# Antibody Fv variants against an Enterobacter fimbrial protein

Target, an Enterobacter fimbrial protein: MLTVTFSGTADSQNPELFAIEAVTDSASGLAMGIYDSNGQRIAPGETSSGVMLKPGQTSVELDFFARYVTVMDSVRVGNANVVVTFMVNYS

Starting Fv, with heavy and light chains each numbered sequentially: VH: EVQLVQSGAEVKKPGASVKVSCKASGFTTTPPIWHWVRQRPGQGLEWIGWIFHPEGRSMFDPKFQGKARITVDASISTAYLELSRLRSDDTAVYYCSRRDLHYWGQGTLVTVSS VL: AVVMTQTPLSLPVTLGQPASISCKSSQSLLDTFGDNSLNWFQQRPGQSPKRLIYLGSNRASGVPDRFSGSGSGTDFTLKISRVEAEDLGVYYCWQNFKGPWTFGQGTKLEIK

Predicted starting complex, target first:
Amino acid sequence: MLTVTFSGTADSQNPELFAIEAVTDSASGLAMGIYDSNGQRIAPGETSSGVMLKPGQTSVELDFFARYVTVMDSVRVGNANVVVTFMVNYS
Amino acid sequence: EVQLVQSGAEVKKPGASVKVSCKASGFTTTPPIWHWVRQRPGQGLEWIGWIFHPEGRSMFDPKFQGKARITVDASISTAYLELSRLRSDDTAVYYCSRRDLHYWGQGTLVTVSS
Amino acid sequence: AVVMTQTPLSLPVTLGQPASISCKSSQSLLDTFGDNSLNWFQQRPGQSPKRLIYLGSNRASGVPDRFSGSGSGTDFTLKISRVEAEDLGVYYCWQNFKGPWTFGQGTKLEIK
Repeated sequence: MLTVTFSGTADSQNPELFAIEAVTDSASGLAMGIYDSNGQRIAPGETSSGVMLKPGQTSVELDFFARYVTVMDSVRVGNANVVVTFMVNYS
Repeated sequence: EVQLVQSGAEVKKPGASVKVSCKASGFTTTPPIWHWVRQRPGQGLEWIGWIFHPEGRSMFDPKFQGKARITVDASISTAYLELSRLRSDDTAVYYCSRRDLHYWGQGTLVTVSS
Repeated sequence: AVVMTQTPLSLPVTLGQPASISCKSSQSLLDTFGDNSLNWFQQRPGQSPKRLIYLGSNRASGVPDRFSGSGSGTDFTLKISRVEAEDLGVYYCWQNFKGPWTFGQGTKLEIK
């Protein structure tokens, strides 16, 4: 069973989203969502659904996608950097 | 597989408190975010609030502010909803939920009657 | 808080026919990236709710093709192309754009 745990800072408005890095001239009013291939949003600190390796299988593809999400009525432009750490778990 | 298993039905008198539990299974780590939703008999769904337990942050619908409290025991992957000063119109099924309400517990009926 | 208004509150249907449920929000749910934070849920009698649609129009895993979500901003629609017996129950819209998160009143889908 392979899973992925995503770590990072939760957004102040919506804890299901990853916060923009708080530096001078950062964008405001947006955050980043991480989603699995089934469209389920994976929050900061959550572990994804698993994939089973079959006998003899040497590789597997785990698909995730990131999108910016607005969390306020207005967005201030600026650097929108997000740091997300992930760990692949196998068992 | 992901499961949310809630504590059993409760019967309470007006003025009492109740604490409903919700245990997450199928994880190696405790889920960081938990939602609670209420459904009164014959009525629709009402979102109560969420907790992000790593930071101790919560948000509640204003009608539950001061009425509801959400806590998490991370060591056993369990969230709790505590309702205080119960009234008869607090009689409802209470659901826990996760991942933008994608996963749901089976619901816990809380009955408040004199 | 964002008020979600569903119409109709009760929708009698004939099996095999289409159904359409409306949800209007008191504030726009459309973000600057073109996504709407609008979800649809189904609750069959005696069961926990099940998410059908997220981000306005995306079907959740395992949801049949006969369900589709559309709309943007303040006006959203859930359509069922051909109603089956298992589709009977109550449908809710839910916004998770601006806290507090709020549900519509629900629409009961029932046989004529």

All structures and outcomes here were predicted rather than measured, and real binding may differ.

## Heavy p.Thr29Ser/p.Ile33Val, light p.Tyr54Phe

In CDR-H1, heavy Thr29 grazed target Gly45 and Thr47, and heavy Ile33 rested against target Pro15, Glu16 and Ala43. Light framework Tyr54 covered target Gly39. Predicted affinity was much higher, and this variant became the incumbent.

Heavy Ser29 hydrogen-bonded to target Thr47, heavy Val33 gave up only target Ala43, and light Phe54 kept its contact. Heavy Asp100 gained packing against target Glu16. The smaller valine may have let the loops settle closer, but no replacement was tested alone.

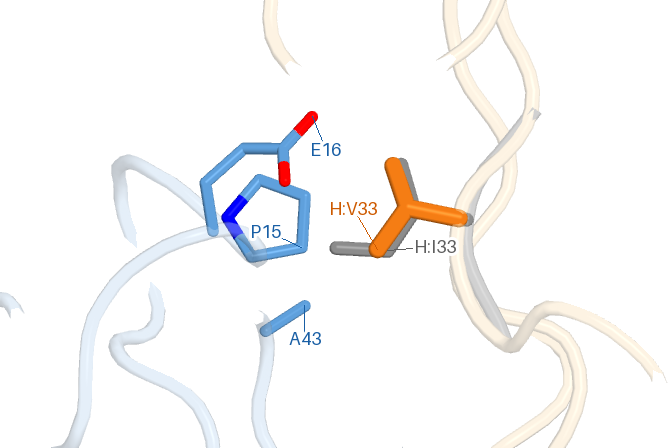
Heavy p.Ile33Val near target Pro15, Glu16 and Ala43, with the old side chain gray, the new orange and target residues blue. Only one of the repeated predictions is pictured each time, with dashes for its possible hydrogen bonds; the text follows the consensus of the predictions, so the two can differ.

## Heavy p.Glu55Trp, light p.Leu55Phe

Heavy Glu55 (CDR-H2) brushed target Ala10, while light Leu55 (CDR-L2) just reached target Tyr35 and Arg67. The pair was predicted to diminish binding greatly and was dropped. No reliable pose emerged, so crowding by the larger rings remained a guess.

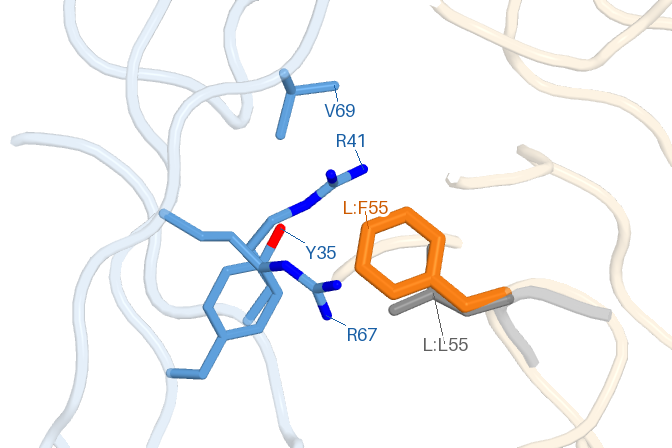
Light p.Leu55Phe near target Tyr35, Arg41, Arg67 and Val69.

## Heavy p.Asp100Asn, light p.Phe33Asn

Heavy Asp100 (CDR-H3) formed a salt bridge with target Arg41 and a backbone hydrogen bond to the like-charged target Glu16. Light Phe33 (CDR-L1) lay against target Leu30, Tyr68 and Val69. Predicted affinity was far lower, so the incumbent stayed.

The complex could not be modelled confidently. The asparagines removed a charge and a hydrophobic ring, and either loss could have mattered.

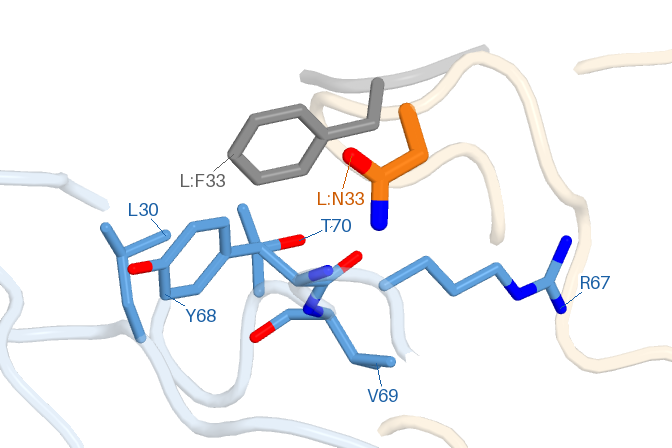
Light p.Phe33Asn, laid onto the incumbent's pose, near target Leu30, Tyr68 and Val69.

## Heavy p.Ser29Leu/p.Arg99Tyr, light p.Trp101Tyr

Heavy Ser29 hydrogen-bonded to target Thr47. Heavy Arg99 (CDR-H3) bonded to that residue's backbone and paired with target Glu46, while light Trp101 (CDR-L3) contacted target Asn14. These replacements were predicted to destabilize the complex severely and were discarded. The pose was uncertain, although tyrosine could not have reproduced arginine's salt bridge.

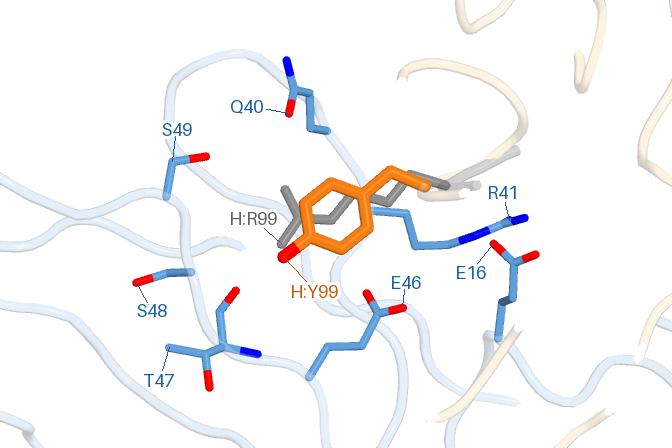
Heavy p.Arg99Tyr near target Gln40, Glu46 and Thr47.

## Heavy p.Thr28Ser/p.Ser29Gly/p.Asp100Ser

Heavy Thr28 (CDR-H1) skimmed target Thr47 and Ser48, heavy Ser29 bonded to target Thr47, and heavy Asp100 engaged target Glu16 and Arg41. The modelled interface deteriorated, leaving the incumbent in place.

Heavy Ser28 stayed peripheral, and heavy Gly29 made no lasting contact. Heavy Ser100 hydrogen-bonded to target Glu16 but lacked the salt bridge. Relieving the charge repulsion apparently did not offset the losses, even with a new bond from heavy Arg99 to target Ser49.

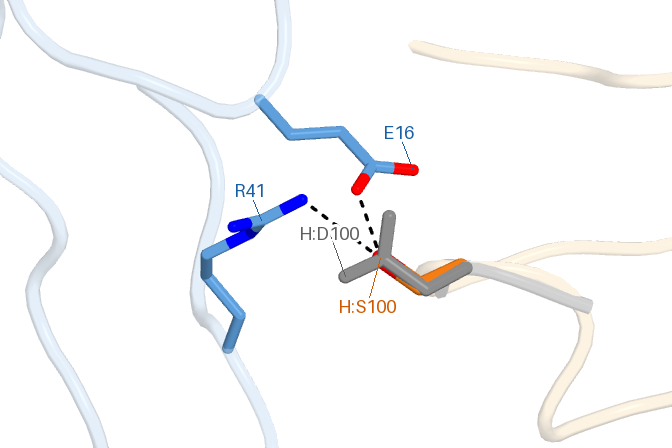
Heavy p.Asp100Ser near target Glu16 and Arg41.

## Heavy p.Val33Ile/p.Arg99Gly, light p.Trp101Tyr

Heavy Val33 touched target Pro15 and Glu16, heavy Arg99 held target Glu46 and Thr47, and light Trp101 met target Asn14. With much lower predicted affinity, the variant was set aside. It gave no dependable structure; glycine may have both cost a charge pair and loosened CDR-H3.

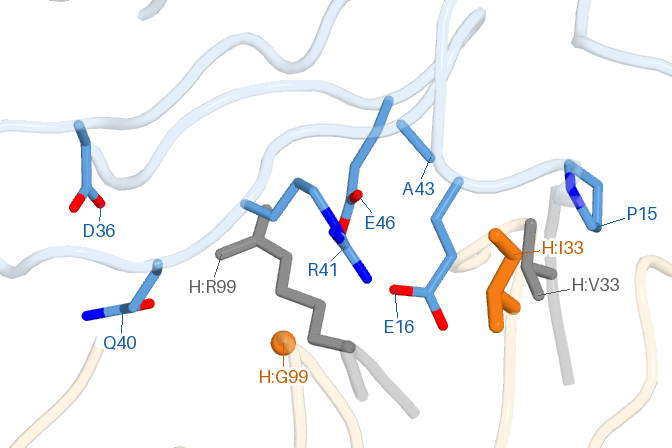
Heavy p.Val33Ile/p.Arg99Gly near target Pro15, Glu16 and Glu46.

## Heavy p.His35Ser/p.Tyr103Lys, light p.Asp31Glu

Heavy His35 (CDR-H1) and Tyr103 (CDR-H3) hydrogen-bonded to target Glu16 and Gln40, respectively. Light Asp31 (CDR-L1) sat against target Thr70. The combination was predicted to diminish binding sharply and was not kept. Its contacts were unresolved, but serine was plausibly too short to replace histidine's bond.

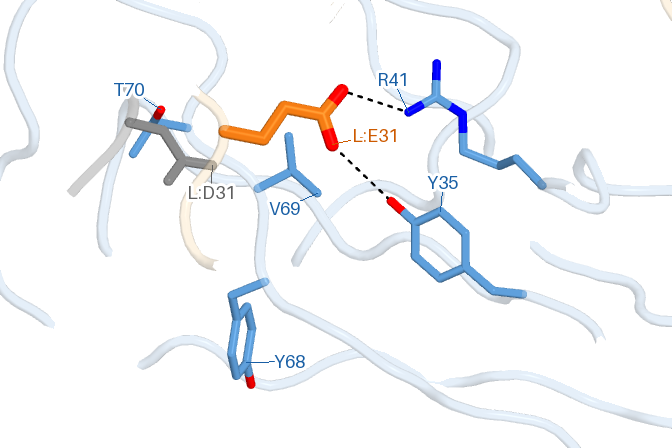
Light p.Asp31Glu near target Tyr68, Val69 and Thr70.

## Heavy p.Phe52Asp, light p.Asp31Ala/p.Phe54Leu

Heavy Phe52 (CDR-H2) covered target Ala10 and Pro15, while light Asp31 and Phe54 contacted target Thr70 and Gly39, respectively. The modelled interface deteriorated greatly, and the incumbent remained.

Heavy Asp52 retained only target Pro15, and light Ala31 left target Thr70, though light Leu54 kept its contact. Heavy Arg57 also lost a hydrogen bond to the target Ser12 backbone. A carboxylate probably suited the nonpolar alanine and proline poorly.

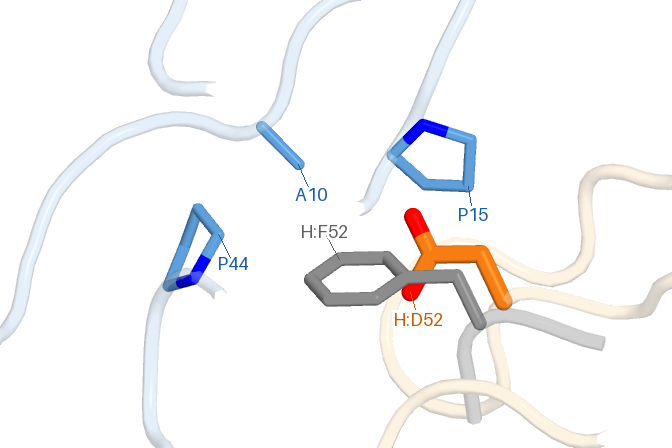
Heavy p.Phe52Asp near target Ala10, Pro15 and Pro44.

## Heavy p.Asp100Asn/p.His102Tyr, light p.Phe33Val

Heavy Asp100 paired with target Arg41, heavy His102 (CDR-H3) hydrogen-bonded to target Gln40, and light Phe33 covered the patch around target Tyr68. Predicted to destabilize the complex strongly, the variant was rejected. No trustworthy pose was available to explain this, although the same charge and ring had been removed together before, with a similar result.

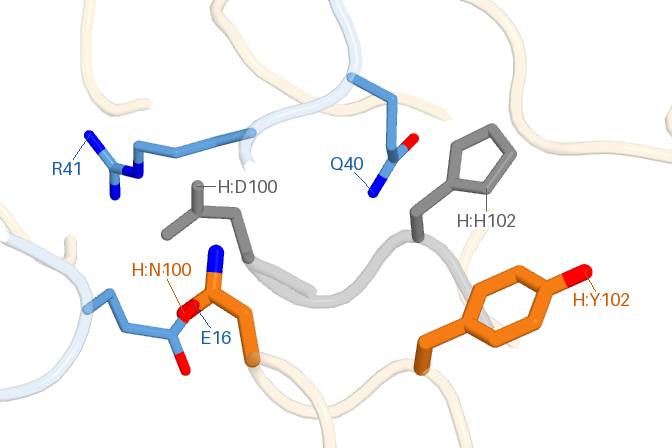
Heavy p.Asp100Asn/p.His102Tyr near target Glu16, Gln40 and Arg41.

## Light p.Thr32His/p.Phe33Val

In CDR-L1, light Thr32 grazed target Thr70 and Val75, while light Phe33 spanned target Leu30, Tyr68 and Val69. Predicted affinity was lower, and neither replacement was retained.

Light His32 packed against target Val75, but light Val33 reached only target Tyr68. Valine, though hydrophobic, was probably too small for this patch.

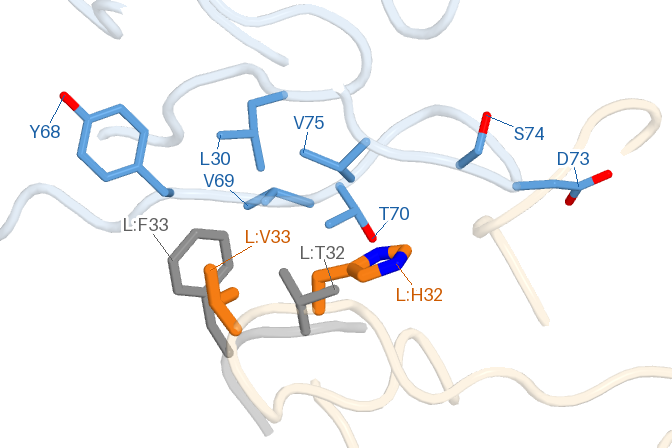
Light p.Thr32His/p.Phe33Val near target Leu30, Tyr68, Val69 and Val75.

## Light p.Lys98Leu/p.Gly99His

In CDR-L3, light Lys98 formed a salt bridge with target Asp73, and light Gly99 had no consistent partner. The pair was predicted to boost binding and was carried forward.

Light Leu98 lay against target Met72 and Asp73. Light His99 packed against target Gln13 and hydrogen-bonded to its backbone. Together these contacts seemingly outweighed the salt bridge, a type of interaction that water can weaken considerably.

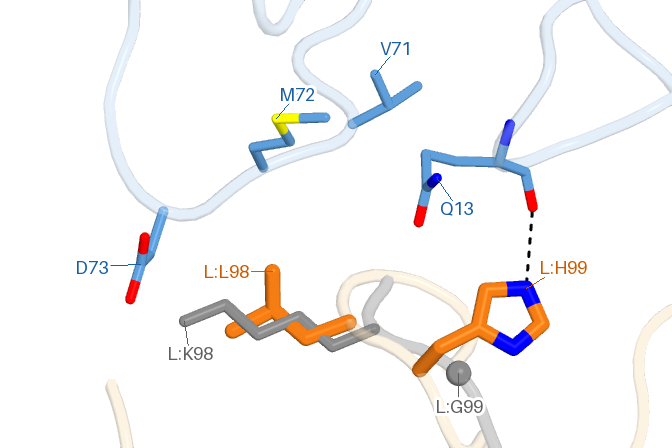
Light p.Lys98Leu/p.Gly99His near target Gln13, Met72 and Asp73.

## Heavy p.Ser29Thr/p.Pro32Thr/p.Glu55Asp

Heavy Ser29 bonded to target Thr47, heavy Pro32 (CDR-H1) rested on target Gly45 and Glu46, and heavy Glu55 brushed target Thr9 and Ala10. The modelled interface improved, making this variant the incumbent.

Heavy Thr32 kept the packing and hydrogen-bonded to target Glu46 and the target Pro44 backbone. The backbones of heavy Thr32 and Val33 also bonded to target Glu46. Heavy Thr29 traded its hydrogen bond for packing, and heavy Asp55 made no steady contact. Threonine's hydroxyl and backbone NH, both absent from proline, offered a likely explanation, though that replacement was not isolated.

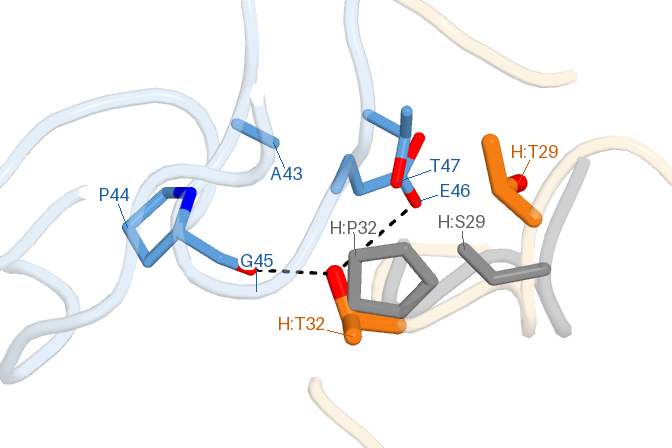
Heavy p.Ser29Thr/p.Pro32Thr near target Pro44, Gly45, Glu46 and Thr47.

## Heavy p.Val33Thr/p.Phe52Ile, light p.Phe33Tyr

Heavy Val33 contacted target Pro15, Glu16 and Glu46; heavy Phe52 covered target Ala10, Pro15 and Pro44; light Phe33 lay along target Tyr68 to Thr70. Predicted affinity was far lower, and the incumbent stood.

Heavy Thr33 kept only target Pro15, and heavy Ile52 lost target Pro44. Light Tyr33 still packed, but light Asp31 lost its bond to the target Thr70 backbone. A poorer nonpolar fit around target Pro15 may have outweighed new hydrogen bonds from heavy Thr28 and Thr29.

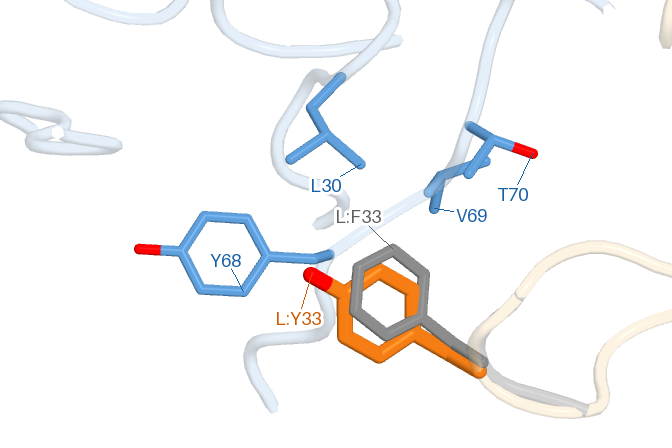
Light p.Phe33Tyr near target Leu30, Tyr68, Val69 and Thr70.

## Heavy p.Val33Leu, light p.Phe54Glu/p.Ala60Leu

Heavy Val33 sat against target Pro15 and Glu16. Light Phe54 covered target Gly39 and Gln40, the latter also grazed by light Ala60 (CDR-L2). The set was predicted to diminish binding greatly and was dropped. Without a credible pose, added bulk and added charge could not be separated as causes.

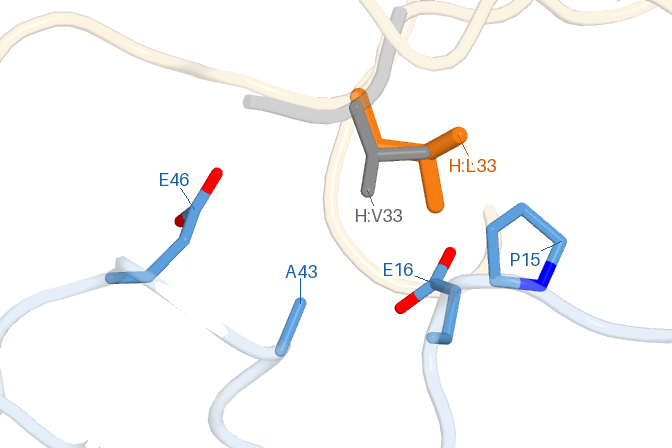
Heavy p.Val33Leu near target Pro15, Glu16, Ala43 and Glu46.

## Heavy p.Thr32Leu/p.Val33Tyr/p.His35Arg

Heavy Thr32 bonded to target Pro44 and Glu46, heavy Val33 met target Pro15, Glu16 and Glu46, and heavy His35 bonded to target Glu16. The modelled interface deteriorated severely, so the incumbent was kept.

The pose shifted. Heavy Leu32 lost the hydrogen bonds, and heavy Tyr33 left target Pro15. Heavy Arg35 gained a salt bridge with target Glu16 but approached the like-charged target Arg41, while heavy Asp100 lost its bond to target Glu16. The larger side chains probably displaced a closely fitted polar network.

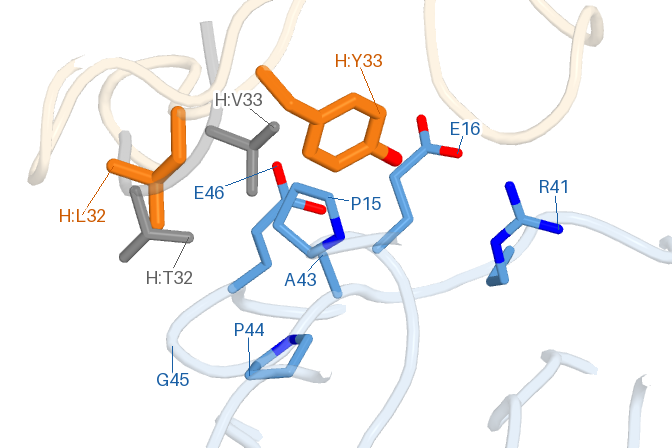
Heavy p.Thr32Leu/p.Val33Tyr near target Pro15, Glu16, Pro44 and Glu46.

## The final design and what the target wants

The best design carried heavy p.Pro32Thr/p.Ile33Val/p.Glu55Asp and light p.Tyr54Phe/p.Lys98Leu/p.Gly99His. Its interface was confidently modelled, and its predicted affinity was far higher than at the start.

Final sequences: VH: EVQLVQSGAEVKKPGASVKVSCKASGFTTTPTVWHWVRQRPGQGLEWIGWIFHPDGRSMFDPKFQGKARITVDASISTAYLELSRLRSDDTAVYYCSRRDLHYWGQGTLVTVSS VL: AVVMTQTPLSLPVTLGQPASISCKSSQSLLDTFGDNSLNWFQQRPGQSPKRLIFLGSNRASGVPDRFSGSGSGTDFTLKISRVEAEDLGVYYCWQNFLHPWTFGQGTKLEIK

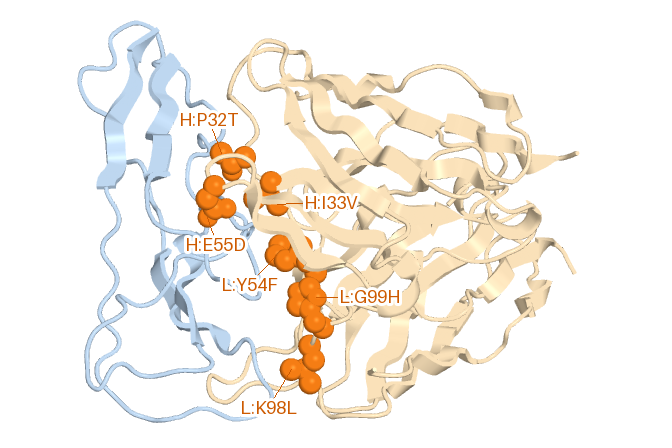
The final complex, with the target pale blue, the binder pale orange and side chains differing from the start as orange spheres.

The predictions favored a matched polar core: heavy Arg98 and Arg99 at target Glu46, heavy Asp100 at target Arg41, heavy His35 at target Glu16, and a small hydrogen-bond donor at heavy position 32.

Around it, they favored compact heavy Val33 and aromatic heavy Phe52 against target Pro15, light Phe33 on target Tyr68, and light Phe54 over target Gly39. In CDR-L3, they preferred nonpolar light Leu98 by target Met72 together with hydrogen-bonding light His99 by target Gln13.

They disfavored variants that removed CDR-H3 charges, put bulky side chains in CDR-H1, or exchanged these phenylalanines for smaller or charged residues. Because replacements always came in groups, each single-position preference remained an inference.